The target was the Phage-Barnase-EndoU-ColicinE5/D-RelE like nuclease 2 domain-containing protein from Bacillota, possibly just one domain of it.

Target sequence: MDILPKKKKESATDPYTTANTMAALEFDANDVCEELKAITVKDYAETMFDDRNAAAPPFFVFYRNIQTKDVYIKVKIRDKATGKVFCVSFHFVRYPKPSPLPYEG

Starting nanobody, numbered sequentially along the chain: QVQLQESGGGLVQAGGSLRLSCAASGSTISKYFTTWYRQAPGKQREWVATMVFGGPIHYASSVEGRFTLSRDNAKNTVYLQMNSLKPEDTAVYYCNLINIVVGYWGQGTQVTVSS

Predicted starting complex, target first:
């Protein structure tokens, strides 16, 4: 069962959006899914709580280097019976990623 | 095929403690977010706690300070230690293992906290 990226409202010229990042990497949804499968705890950066629903799981942020570029990845564990994870963001970093990451070494 | 076996539920008086277990087979728990949910009758399923790939651990505000999530890699088992239990903690507790792509659920174990 594949994870589908959640699209955001985006500017056509902003390279730091999910759509433009996927276009630049030549990635479709399956390619994004394969990168998500490769995530480990070493990629973890931070946890962001969902202000709108305290009973829901938080969002989790990861960074991965893909084709020599750092990519910001934010996911949410779906709190419905299916257990699917939604990819909320998948885009090139606008600013350098935090270093070191909490679990990288 | 990942399979989950939950245990440790039961009846306990308010202020008491229980330790829930979720034993996994078919894969290594460190590959997954390990999550506990609970559901009281007539209510929506509520997130309780998550361990991200055996790294960071996070709790819902309603249980933080009272519940502790841990794991035993040798037994491939995740634990939820529940202390200072309250009647409002009464629910069926579900273990969930999810990697970014797929998820598995346990059958649930009943926890009942009497006043």
């Amino acid at each position: 069962m594949d994870i589908l990226p959640k699209k955001k409202k985006e500017s056509a010229t902003d390279p730091y959006t999910t759509a433009n990042t996927m276009a630049a990497l030549e990635f479709d949804a399956n390619d994004v899914c394969e990168e998500l499968k490769a995530i480990t705890v070493k990629d973890y950066a931070e946890t962001m709580f969902d202000d709108r629903n305290a009973a829901a799981p938080p969002f989790f942020v990861f960074y991965r280097n893909i084709q020599t570029k750092d990519v910001y990845i934010k996911v949410k564990i779906r709190d419905k019976a299916t257990g699917k994870v939604f990819c909320v963001s998948f885009h090139f970093v606008r600013y350098p990623k935090p270093s070191p990451l909490p679990y990288e070494g | 095929q990942v399979q989950l076996q939950e245990s440790g539920g039961g009846l306990v008086q308010a202020g008491g403690s229980l330790r829930l277990s979720c034993a996994a087979s078919g894969s290594t728990i460190s590959k997954y977010f390990t999550t506990w949910y609970r559901q009281a009758p007539g209510k929506q399923r509520e997130w309780v706690a998550t361990m991200v790939f055996g790294g960071p651990i996070h709790y819902a505000s309603s249980v933080e300070g009272r519940f502790t999530l841990s794991r035993d890699n040798a037994k491939n088992t995740v634990y939820l230690q529940m202390n200072s239990l309250k009647p409002e903690d009464t629910a069926v507790y579900y273990c969930n293992l999810i990697n970014i792509v797929v998820g598995y659920w346990g059958q649930g174990t009943q926890v009942t906290v009497s006043s």

Every structure here, and every gain, loss or tie, was estimated by computation rather than measured.

The first mutant, V52Y/V101N, came out far behind the starting design in the prediction. In the binder's CDR2, V52 had rested on the target's F60, and in CDR3, V101 had lain against the target's K37. The mutant could not be placed on the target with confidence, so there were no new contacts to inspect. Tyrosine may have been too large beside F60, or asparagine too polar for the hydrocarbon stem of the lysine, but the two effects could not be separated.

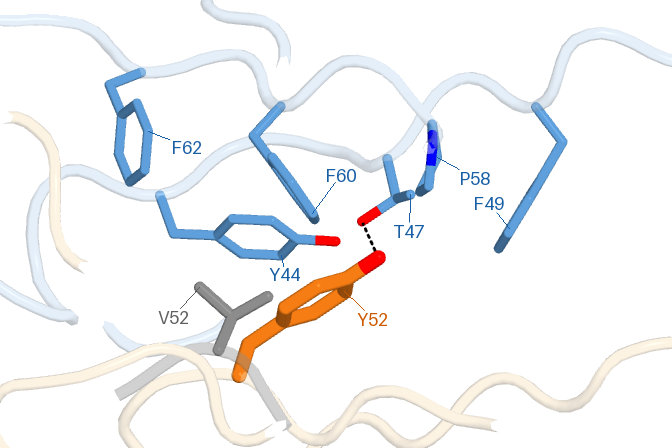
V52Y is shown near the target's F60 and F62, with the old side chain in gray, the new one in orange and target residues in blue. Each close-up shows one of several predicted models, with close polar atoms joined by dashes; the text counts only contacts that most of the models share.

P56G, in CDR2, also fell far behind in the prediction, leaving the starting design as the incumbent. The proline had packed against the target's Y44 and Y103, and with glycine there was no reliable binding pose. Proline offers aromatic rings a compact nonpolar surface and also restrains its own backbone. Glycine does neither, so both the packing and the shape of the loop may have suffered.

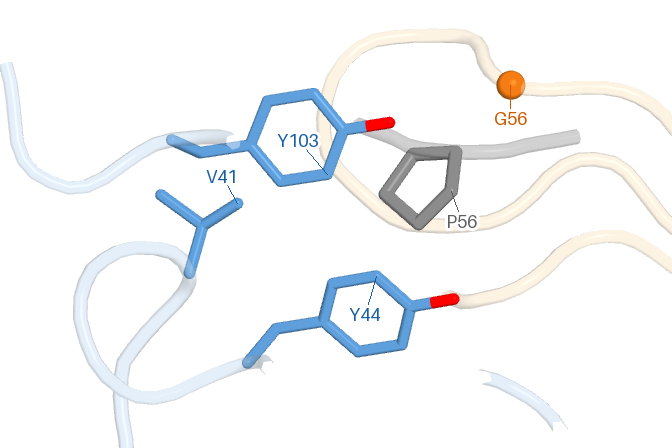
P56G is shown with the target's V41, Y44 and Y103.

With F53L, the mutant came out ahead in the prediction and became the incumbent. This CDR2 phenylalanine had touched the target's I39, T40, V41 and F62, and leucine kept to much the same patch, lying on T40, V41 and F62. The contacts alone did not explain the gain. Perhaps a smaller, more flexible hydrophobic side chain settled there more easily than a flat ring.

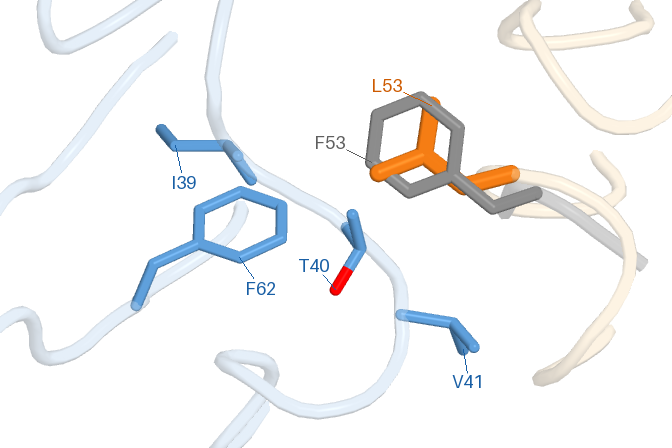
F53L is shown with the target's I39, T40, V41 and F62.

F33W, in CDR1, was predicted to come out behind the incumbent. Phenylalanine had sat against the target's F60, F62 and I77, and tryptophan kept these partners while also reaching V75. The binder's Y37 gained a hydrogen bond to the backbone of the target's R78 as well. However, the binder's W47 lost the target's F49, its L53 lost F62, and its H58 lost a hydrogen bond to Y44. The larger ring seemed to win local contact at the cost of the fit elsewhere.

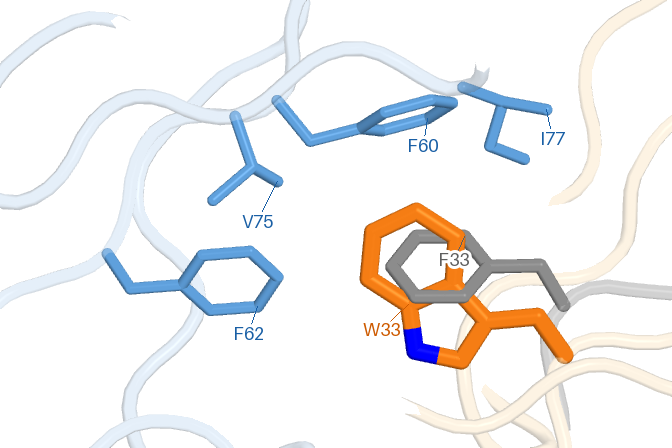
F33W is shown with the target's F60, F62, V75 and I77.

The prediction put G55P/I100R far behind. The binder's G55, in CDR2, had only grazed the target's V41 and Y103, while its I100, in CDR3, had packed against L36, K37 and V85. No dependable pose emerged for the mutant. Proline could have strained a turn suited to glycine, and arginine would have brought a positive charge to a largely nonpolar spot beside a lysine. Either mutation might have been enough.

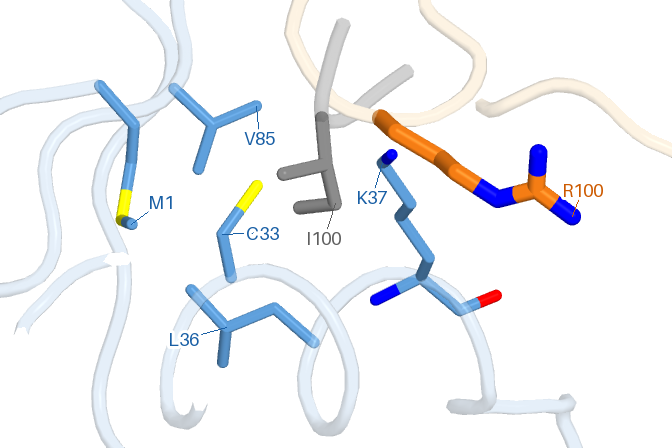
I100R is laid onto the earlier design's pose, with the target's M1, C33, L36, K37 and V85.

V52W left the mutant trailing by a wide margin in the prediction. The incumbent's valine touched the target's F60 and F62, whereas tryptophan lay against V41 and Y44 instead. Around it, the binder's F33 came away from the target's F62, its T50 from F60 and its L53 from T40. This suggested that there was little room at position 52, and that a large ring pushed its neighbors off their partners. The earlier mutant with tyrosine here fitted that reading.

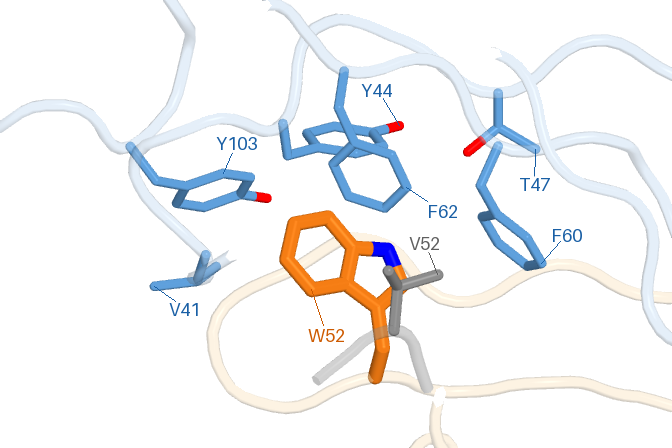
V52W is shown among the target's V41, Y44, T47, F60, F62 and Y103.

Next, N99S/I100V moved ahead in the prediction and took over as the incumbent, retaining L53. In CDR3, N99 had made only glancing contact with the target's G83 and V85, but S99 formed a backbone-to-backbone hydrogen bond with V85. The binder's V100 covered the target's L36, K37 and V85, just as isoleucine had. Smaller side chains may have let the loop approach closely enough to pair with the target's strand, though neither mutation was tested alone.

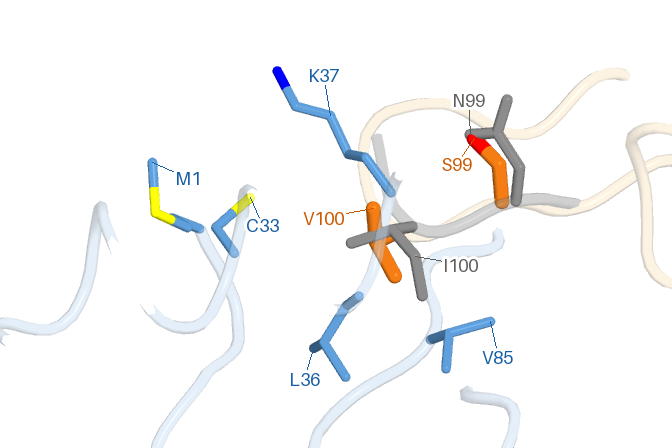
N99S/I100V is shown with the target's M1, C33, L36, K37 and V85.

L53H came out a long way behind in the prediction. Leucine in the incumbent spanned the target's I39, T40, V41 and F62, while histidine held on only to V41. The target's V85 also lost both its contact with the binder's F33 and its backbone hydrogen bond with S99. A polar ring was probably a poor match for this greasy patch, which had accepted both leucine and phenylalanine.

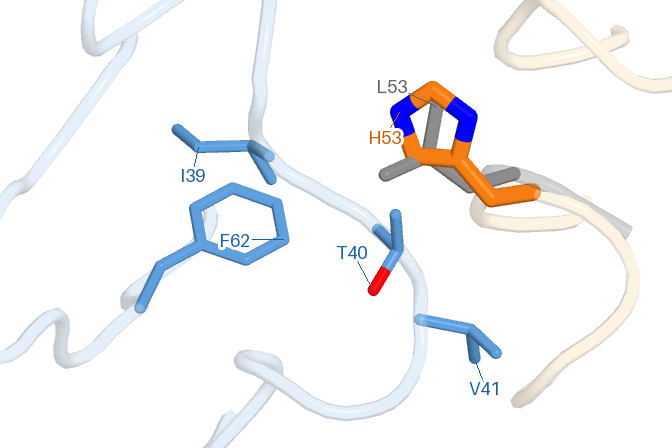
L53H is shown with the target's I39, T40, V41 and F62.

For P56E, the prediction again placed the mutant far behind. Where the binder's proline had lain against the target's Y44 and Y103, glutamate gave no trustworthy pose. Like glycine, it removed the ring and its hold on the backbone, and it also put a charge where nonpolar packing had been.

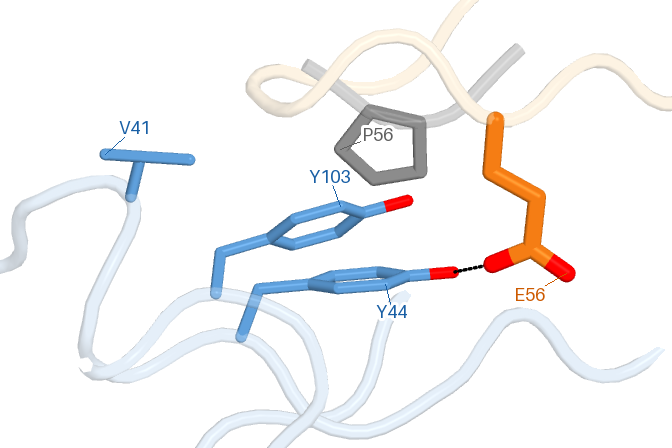
P56E is shown with the target's V41, Y44 and Y103.

I98A, in CDR3, came out ahead in the prediction, and this mutant became the incumbent with the earlier gains intact. Isoleucine had touched the target's I77, G83, K84 and V85, while alanine touched only K84. Yet the binder's F33 now reached the target's V75, and its N96 hydrogen-bonded to the backbone of the target's G83, against which the binder's W105 also packed. The isoleucine may have acted as a wedge, so that trimming it let the surrounding residues close in.

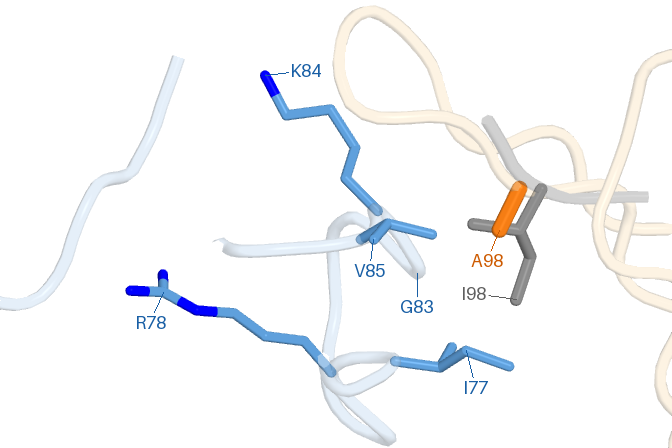
I98A is shown with the target's I77, R78, G83, K84 and V85.

T28D finished about level in the prediction, and the incumbent stayed. Neither threonine nor aspartate at this CDR1 position made lasting contact with the target, which probably explained why the added charge mattered so little.

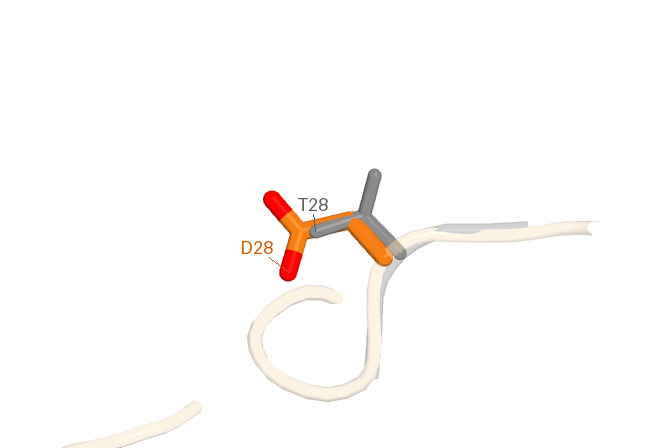
T28D is shown with no target residue near enough to be drawn.

With P56V, the mutant dropped far behind in the prediction. The binder's proline by then touched the target's V41, Y44 and Y103, and valine kept the tyrosines but lost V41. That seemed a small change for so large a setback. Taken with glycine and glutamate, it suggested that a nonpolar side chain was not enough, and that CDR2 depended on proline's particular shape and rigidity.

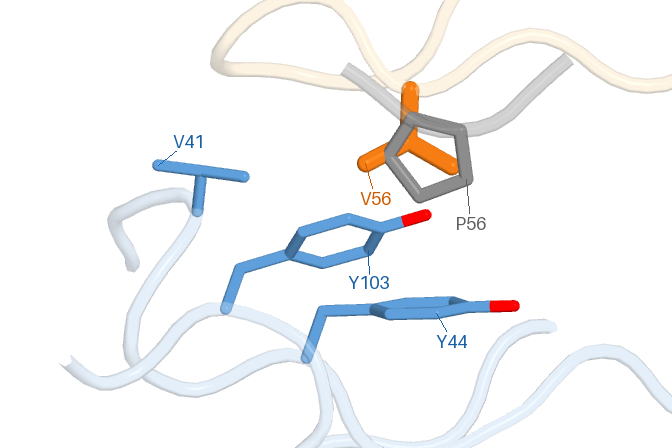
P56V is shown with the target's V41, Y44 and Y103.

G55F/A98D was predicted to come out far behind as well. The binder's F55 packed against the target's V41 and Y103, which glycine had only brushed, while its D98 gave up alanine's contact with K84 and hardly met I77 and V85. The binder's Y37 gained a hydrogen bond to the backbone of the target's R78, but its F33 lost V75 and V85, and its N96 lost the bond to G83. A charge beside nonpolar residues may have reopened the gap that alanine had closed, although the loss of glycine could also have contributed.

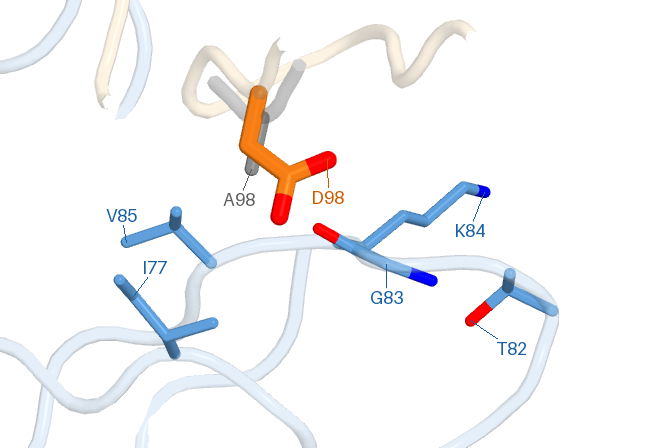
A98D is shown with the target's I77, T82, G83, K84 and V85.

L53F/G55V came out behind in the prediction. The restored phenylalanine touched the target's I39, T40, V41 and F62, as leucine did, and valine packed against V41 and Y103 more fully than glycine had. The contacts therefore gave no clear reason for the loss. The result agreed with the earlier preference for leucine, so the effect of valine itself remained uncertain.

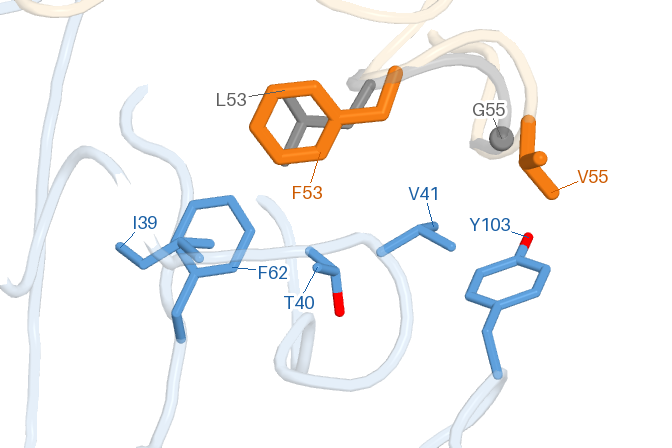
L53F/G55V is shown with the target's I39, T40, V41, F62 and Y103.

H58N, in CDR2, roughly tied with the incumbent in the prediction and was not carried forward. Histidine had hydrogen-bonded to the target's Y44 and T47 and packed against T47. Asparagine kept both interactions with T47 but dropped the bond to Y44, which suggested that this bond was dispensable while a polar partner for T47 remained.

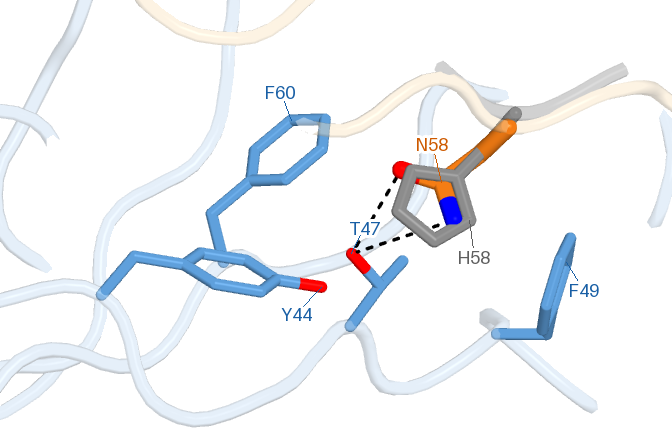
H58N is shown with the target's Y44, T47, F49 and F60.

The prediction placed L53F/V102D behind the incumbent. Phenylalanine again shared leucine's partners, the target's I39, T40, V41 and F62. In CDR3, aspartate only skimmed the target's G83 and K84, as valine had. The contacts did not account for the result. The return to phenylalanine was the likelier cause, given its earlier showings, but a cost from the aspartate could not be excluded.

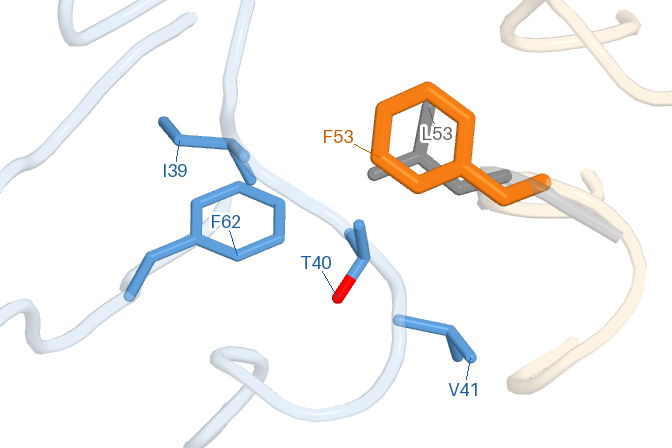
L53F is shown with the target's I39, T40, V41 and F62.

The best design overall was thus the incumbent carrying F53L/I98A/N99S/I100V. It came out far ahead of the starting nanobody in the prediction, with a confidently modelled interface.

Final sequence: QVQLQESGGGLVQAGGSLRLSCAASGSTISKYFTTWYRQAPGKQREWVATMVLGGPIHYASSVEGRFTLSRDNAKNTVYLQMNSLKPEDTAVYYCNLASVVVGYWGQGTQVTVSS

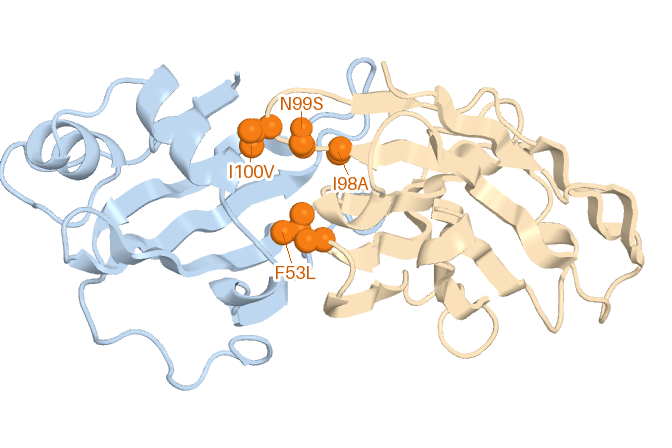
The whole final complex is shown with the target in pale blue, the binder in pale orange and the side chains that differ from the start as orange spheres.

What the predictions favored against this target was a close, mostly nonpolar fit without excess bulk. The target's F60, F62, V75, I77 and V85 were best met by phenylalanine at binder position 33, with a small valine at 52 helping to cover the aromatic rings. The target's I39, T40 and V41 suited leucine at 53, and its Y44 and Y103 called for proline at 56. Either histidine or asparagine at 58 served as a polar partner for the target's T47.

In CDR3, the predictions favored small residues: alanine at 98, and serine at 99 together with valine at 100, allowing backbone pairing with the target's V85 and packing on its L36 and K37. The framework's Y37, W47 and W105 also contacted the target, though they were never varied.

The predictions argued against larger rings at binder positions 33 and 52, histidine or phenylalanine at 53, and every replacement tried for proline 56. They also hinted, only through paired mutations, at keeping glycine at 55 and avoiding charge at 98 and 100. Extra contact at a single position was a poor guide, and the designs that came out ahead had all made side chains smaller.